Side-chain swaps in a minibinder against a DUF306 domain-containing protein

The site on this DUF306 domain-containing protein from Chloroflexota posed a mixed chemical problem. An exposed strand offered backbone groups for hydrogen bonding, methionine and aromatic side chains lay along and beyond it, and charged residues stood nearby.

Target sequence: METKMKQTTFFLLALFALFASACSGGNTSLEGAWTLNSYGHAANPTPALPGIETSITFDADGKFGGTVGCNTFGGDYKINGDKATFSGAFSTMMYCQETDEQERAVLSLISEQTMTFSVSGNQLTLTSEDGASVIILTKK

Starting sequence of the 80-residue minibinder: MARLRVERDEANKRFRVILEDERGRERVYEAFVEDDELFQIIAERLSLMGPNVTEEELLENLRYAARKAGKGSFLLRVVQ

This is the structural model for those sequences.
Amino acid sequence: METKMKQTTFFLLALFALFASACSGGNTSLEGAWTLNSYGHAANPTPALPGIETSITFDADGKFGGTVGCNTFGGDYKINGDKATFSGAFSTMMYCQETDEQERAVLSLISEQTMTFSVSGNQLTLTSEDGASVIILTKK
Amino acid sequence: MARLRVERDEANKRFRVILEDERGRERVYEAFVEDDELFQIIAERLSLMGPNVTEEELLENLRYAARKAGKGSFLLRVVQ
């Protein structure tokens, strides 16, 4: 965290500056806008439906939201290390036969649970605590 | 399987839907429904469900209510 903090010429000022940097730095690796690549069983994920526009955004304020079908969803997320804890999930409820399975599967995974996240290149992988389920996202 | 309980608040166009599993753990949903017709369809649907349901069965019935009403959607939020 404080690799440049070898300079202790003004500890209070350095602490202040470091705090400001930490505030501006937030959690940037998961933060941003993503499209759905695949979801479901970690060993053999289900590809996202072709031709369906999807978007999942994690903002700096700890809110997530998006669509993976015809409904809009959102909620809160908190980061602790490589863990993202999702809470307060909400969604519109409209039945759309084509996207119903995809919507149910994704929302159930990002609702009211903690997942491990990993970002590699343009890919974000969210993995359930038991390791059995994933959501794989691609950066927009 | 979970035991279904429904608390209806017509004044605020709201339902609280409680699923209690065999361990006593509760999953609680709130549904906010602006349209009066859709509200009544949801109320009817919930009243016809058996006392023991799966969470999947509940969600499928709620989605069906929106389709049957033929309009928009309602907001569903996980509370607990």
């Amino acid at each position: 965290m404080e690799t440049k903090m070898k300079q202790t010429t003004f500890f209070l000022l350095a602490l202040f500056a470091l705090f400001a940097s930490a505030c501006s730095g937030g959690n940037t690796s998961l933060e941003g806008a993503w499209t759905l690549n695949s979801y479901g069983h970690a060993a053999n994920p289900t590809p996202a439906l072709p031709g369906i526009e999807t978007s999942i955004t994690f903002d700096a304020d700890g809110k997530f939201g998006g669509t993976v079908g015809c409904n809009t969803f959102g909620g809160d997320y908190k980061i602790n290390g490589d863990k993202a804890t999702f809470s307060g999930a909400f969604s519109t409820m409209m039945y759309c036969q084509e996207t119903d399975e995809q919507e149910r599967a994704v929302l159930s995974l990002i609702s009211e649970q903690t997942m491990t996240f990993s970002v590699s290149g343009n890919q974000l992988t969210l993995t359930s605590e038991d390791g059995a389920s994933v959501i794989i996202l691609t950066k927009k | 399987m979970a035991r279904l309980r429904v608390e209806r608040d017509e004044a605020n166009k709201r339902f609280r839907v409680i699923l209690e599993d065999e361990r006593g753990r509760e999953r609680v949903y709130e549904a906010f429904v602006e349209d009066d017709e859709l509200f009544q369809i949801i109320a009817e649907r919930l009243s016809l469900m058996g006392p023991n349901v799966t969470e999947e069965e509940l969600l499928e019935n709620l989605r069906y209510a929106a389709r049957k009403a033929g309009k928009g959607s309602f907001l569903l939020r996980v509370v607990q």

All structures and effects on binding described here were computed predictions, and none was measured.

In the starting model, the binder's fourth strand paired with the target, the backbones of Phe74, Leu76 and Val78 hydrogen bonding to those of target Met93, Ser91 and Ala89, respectively. From the binder's second helix, Arg63 reached target Met93, Asp100 and Arg104, and Arg67 lay against target Tyr95. Each mutant was made from, and compared with, the best design so far, called the parent. All swaps were in the binder, and they were carried forward only when a mutant became the new parent.

The binder was first changed by Ser73→Leu and Arg77→Leu, and what followed for predicted binding was impairment. In the parent, the loop residue Ser73 rested against target Met94, and Arg77 on the pairing strand lay against target Phe90. Leucine might seem suited to both nonpolar partners, but the mutant could not be placed reliably on the target, and neither swap could be blamed individually.

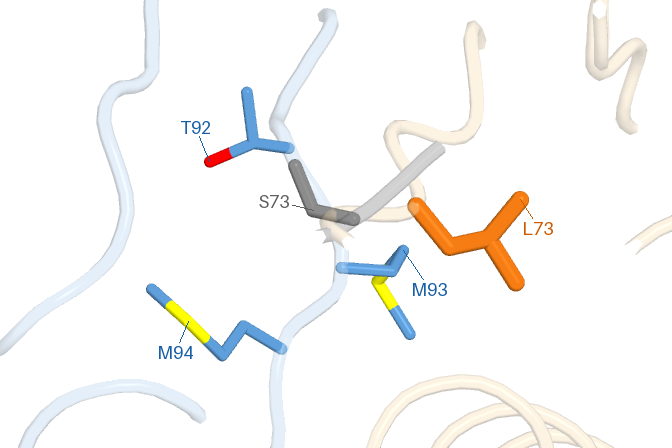
Ser73→Leu, overlaid on the parent's pose near target Thr92, Met93 and Met94, with the old side chain gray, the new one orange and target residues blue. These views use one predicted model apiece and draw its polar contacts as dashes; the description keeps to bonds found in a majority of the models.

Checked in silico, Leu76→Phe looked like a downgrade. Leu76 had hydrogen bonded through its backbone to target Ser91 while its side chain met target Met93. The mutant had no dependable pose. Since phenylalanine is also hydrophobic, the likely difficulty was shape, with a broad, rigid ring fitting poorly where leucine had sat.

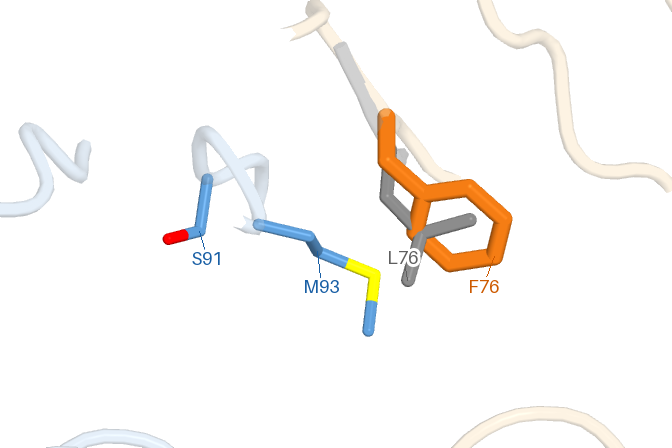
Leu76→Phe beside target Ser91 and Met93.

When Arg77→Phe and Val78→Glu were made together, predicted binding went down sharply. Arg77 had contacted target Phe90, and Val78 had paired with target Ala89 and touched both it and target Glu112. A glutamate here could be repelled by Glu112 and would favor a strand less than valine does. This remained an inference, since the pose was uncertain and the new phenylalanine may have contributed.

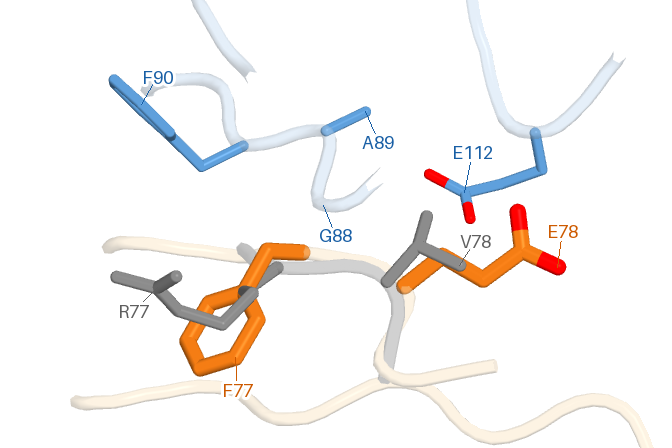
Val78→Glu and Arg77→Phe, overlaid on the parent's pose near target Gly88, Ala89, Phe90 and Glu112.

Changing the binder by Phe74→Tyr had essentially no net effect on predicted binding. Like phenylalanine, tyrosine formed the backbone hydrogen bond to target Met93 and packed against that residue. The shared ring apparently did the work, with the hydroxyl adding little. The parent kept Phe74.

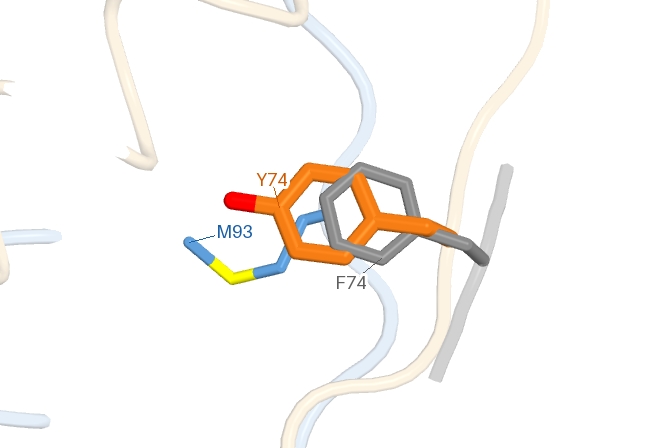
Phe74→Tyr beside target Met93.

In silico, the combination of Glu56→Tyr and Arg63→Tyr appeared to be a downgrade. Both positions lay in the second helix, where Glu56 had no persistent target contact. Arg63 had packed against target Met93 and Arg104 and formed a salt bridge with target Asp100. Tyrosine would remove the like-charge approach to Arg104 but also forfeit that bridge, possibly a poor exchange, although no reliable pose emerged to show it.

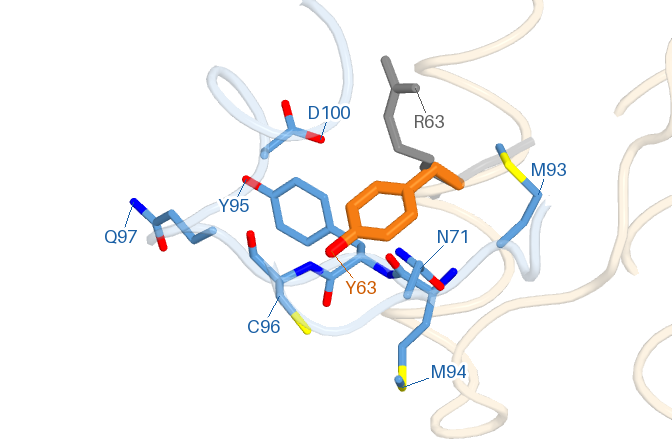
Arg63→Tyr, overlaid on the parent's pose among target residues including Met93, Tyr95 and Asp100.

With Arg63→Tyr made alongside Arg77→Val instead, predicted binding again went down. This mutant replaced both the arginine near target Asp100 and the one against target Phe90, and its placement was unresolved. Valine suits a strand but may be too short to cover the ring. The recurrence of Tyr63 cast suspicion on it, though it was never tested alone.

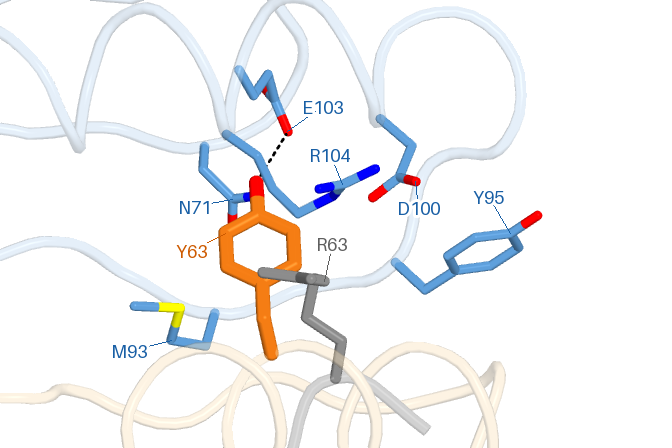
Arg63→Tyr among target residues including Met93, Asp100, Glu103 and Arg104.

The binder was next changed by Arg67→Asn and Leu76→Met, which impaired predicted binding. Arg67 had lain against target Tyr95, and Leu76 against target Met93. Asparagine may lack the reach to meet the tyrosine, while flexible methionine may fill the leucine's space less snugly. The mutant gave no trustworthy pose, and the two effects could not be separated.

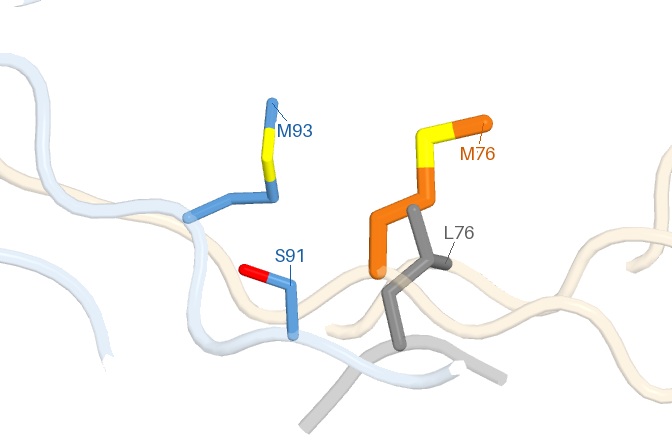
Leu76→Met beside target Ser91 and Met93.

Checked computationally, Glu56→Asp with Leu76→Phe looked like a downgrade. The first swap shortened an acidic helix residue that had no lasting target contact, and the second again put a ring where leucine had met target Met93. The pose was uncertain, but Phe76 had been unfavorable alone and could have accounted for the loss.

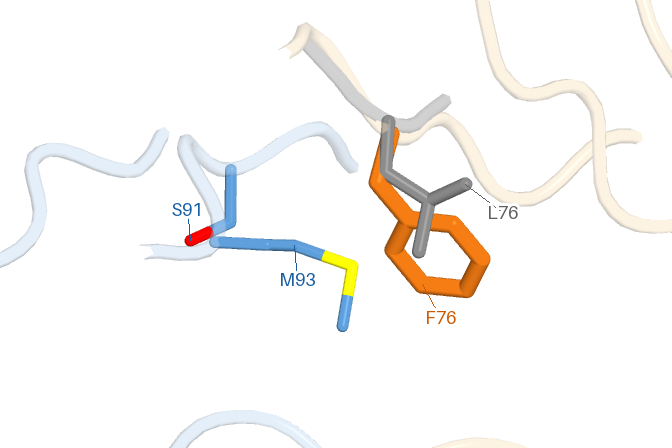
Leu76→Phe beside target Ser91 and Met93.

When Arg67→Lys was made, predicted binding went up. Lysine packed against target Tyr95 from the second helix, as arginine had, preserving a positive charge on a long hydrocarbon stem. Such side chains generally sit well against aromatic rings, but the unchanged contact did not explain the preference for lysine. This mutant became the parent.

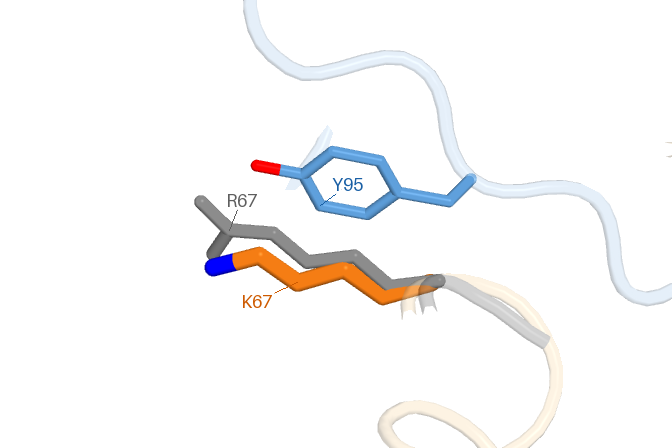
Arg67→Lys beside target Tyr95, with the old binder overlaid on the new pose.

The binder was then changed by Arg27→Met and Leu76→Met, and a large impairment of predicted binding followed. In the parent, Arg27 reached from the third strand to target Glu112, while Leu76 still met target Ser91 and Met93. Losing a positive charge near the glutamate may have compounded a poorer fit at position 76, although the mutant could not be positioned with confidence.

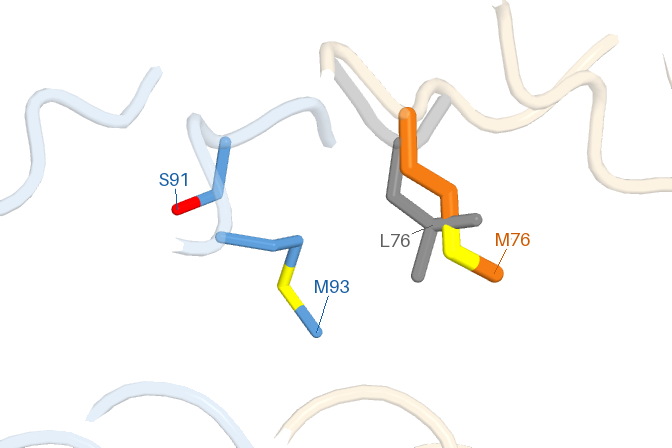
Leu76→Met beside target Ser91 and Met93.

In silico, Leu75→Ala with Val78→Ser looked like a major downgrade. Leu75 had rested against target Phe90, and Val78 had paired with target Ala89 while touching target Glu112. Both replacements offer less nonpolar surface and favor strands less, so together they may have loosened the pairing strand. No reliable pose was available to confirm this.

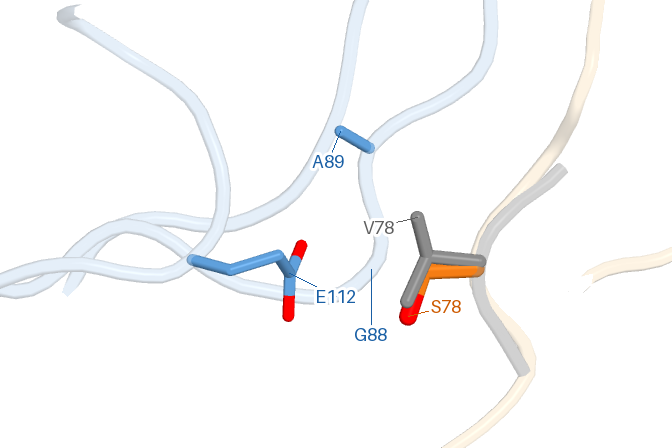
Val78→Ser, overlaid on the parent's pose near target Gly88, Ala89 and Glu112.

When Ala66→Leu and Phe74→Asp were made together, predicted binding fell steeply. Ala66, in the second helix, had only grazed target Met93 and Tyr95, whereas Phe74 had both hydrogen bonded to and packed against Met93. Aspartate would replace a ring with a small charged group beside that nonpolar side chain, a plausible cause of the loss. With the pose unresolved, crowding by leucine could not be excluded.

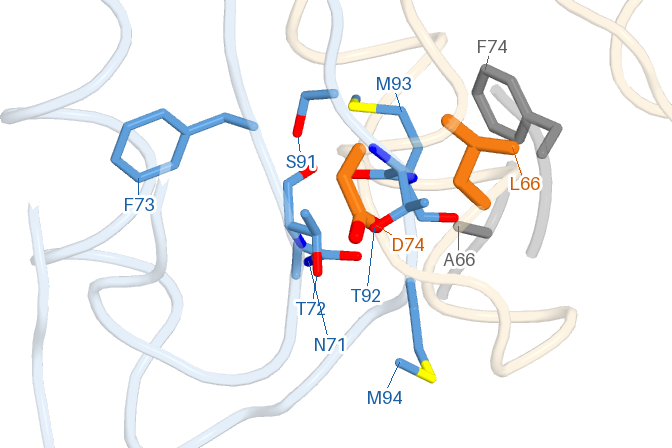
Phe74→Asp and Ala66→Leu, overlaid on the parent's pose near target residues including Thr92, Met93 and Met94.

Changing the binder by Arg27→Tyr severely impaired predicted binding. Arg27 had lain against target Glu112, and this single swap was enough to leave the complex without a dependable pose. A long, flexible, positive side chain probably suited the acidic neighbor better than a neutral one, consistent with the earlier mutant containing Met27.

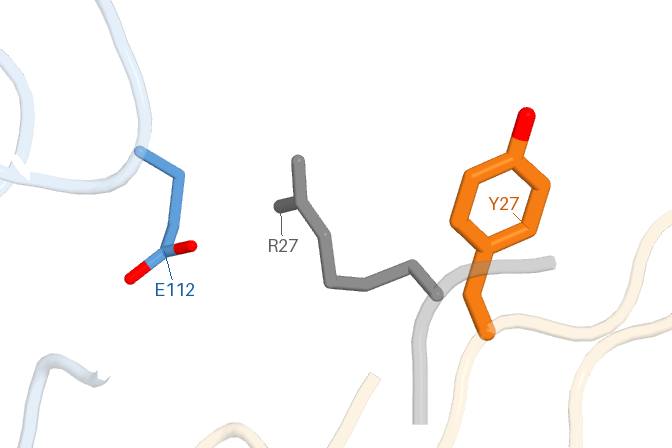
Arg27→Tyr beside target Glu112.

Checked in silico, Pro51→Glu with Ala66→Val looked like an upgrade. Loop position 51 made no persistent target contact before or after. Val66, however, packed against target Met94 and Tyr95, where alanine had only brushed Met93 and Tyr95. Elsewhere, binder Leu75 lost its packing against target Phe90. The added bulk of valine may have filled a gap beside the helix, although its effect was not isolated from that of Glu51. Both swaps passed into the new parent.

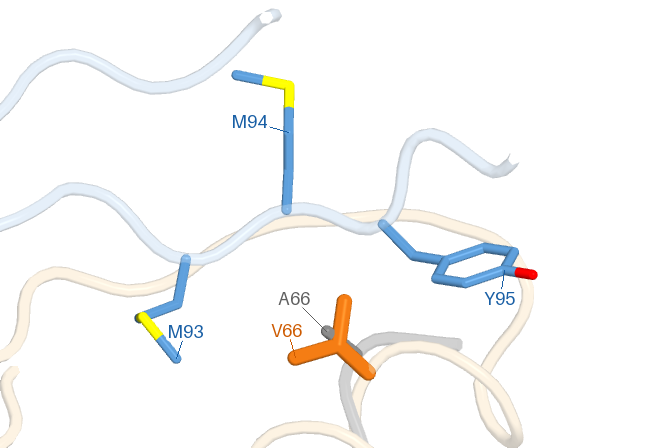
Ala66→Val beside target Met93, Met94 and Tyr95.

With Arg27→Asn and Leu75→Asp made together, predicted binding dropped sharply. Asparagine removed the long, positive side chain that had met target Glu112, as methionine and tyrosine had done. Leu75 now only skimmed target Phe90, Ser91 and Thr92, but aspartate is poorly suited to strands and may have disturbed the pairing. The mutant's placement was uncertain, and either swap could have been responsible.

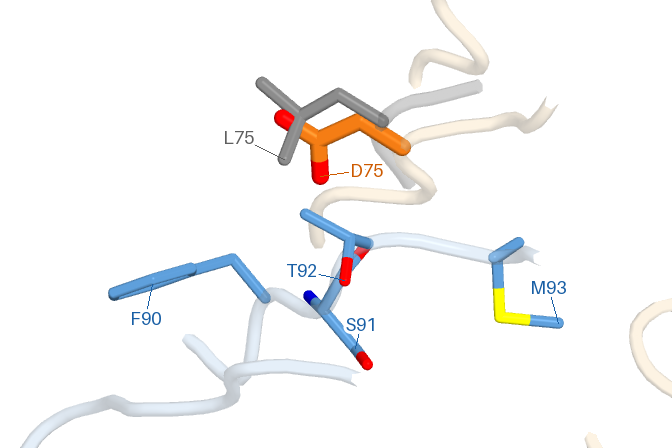
Leu75→Asp, overlaid on the parent's pose near target Phe90, Ser91, Thr92 and Met93.

The binder was changed by Glu10→Asp and Gly72→Lys, and predicted binding was enhanced. Both positions lay in loops. Position 10 had no lasting target contact in either form, and Lys72 touched target Met93 and Met94 only lightly, as glycine had. Meanwhile, binder Arg63 stopped packing against target Met93, and binder Val66 against target Met94. These contacts did not explain the gain. The mutant became the parent.

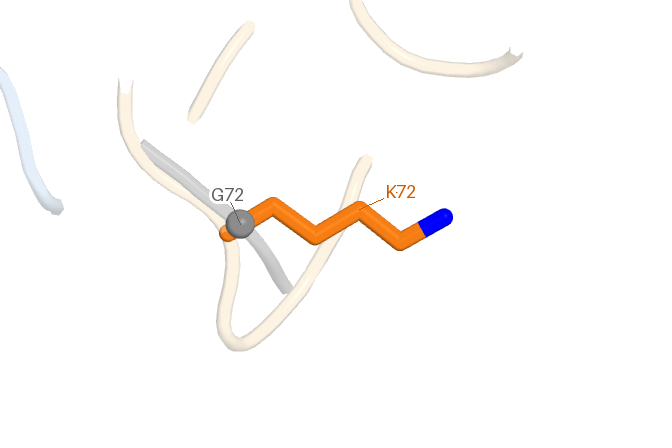
Gly72→Lys, with no target residue close enough to be drawn.

This mutant was the best design overall, carrying Glu10→Asp, Pro51→Glu, Ala66→Val, Arg67→Lys and Gly72→Lys. Its predicted binding was far better than that of the starting design, and its interface was modelled with confidence.

Final sequence: MARLRVERDDANKRFRVILEDERGRERVYEAFVEDDELFQIIAERLSLMGENVTEEELLENLRYAVKKAGKKSFLLRVVQ

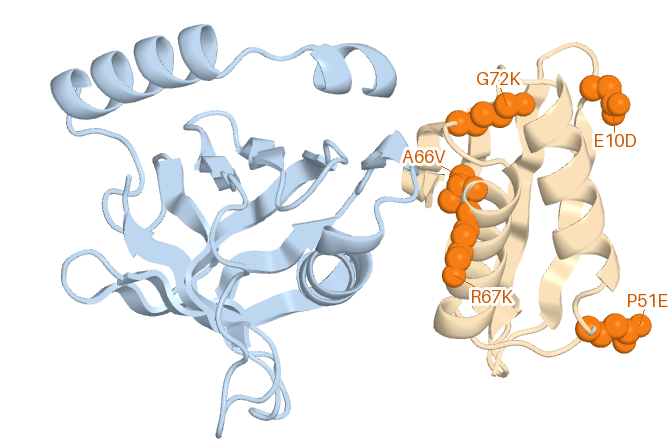
The final complex, with the target pale blue, the binder pale orange and side chains that differ from the start shown as orange spheres.

Overall, the predictions favored a binder strand whose positions 74, 76 and 78 paired with target Met93, Ser91 and Ala89. Position 74 accepted phenylalanine or tyrosine, position 76 did best with leucine, and valine remained at 78. Around this strand, the favored design placed Ser73 against target Met94, Arg77 against target Phe90 and, with the clearest support, Arg27 against target Glu112. From the helix, Val66 and Lys67 met target Tyr95, with lysine preferred to arginine. Binder Arg63 stayed against target Arg104, although its initial salt bridge was absent from the final model.

The predictions disfavored phenylalanine at binder position 76 and neutral replacements for Arg27. On the less direct evidence of paired swaps, they also argued against acidic or small residues in the pairing strand, methionine at 76, hydrophobic replacements for Arg77 and tyrosine at 63.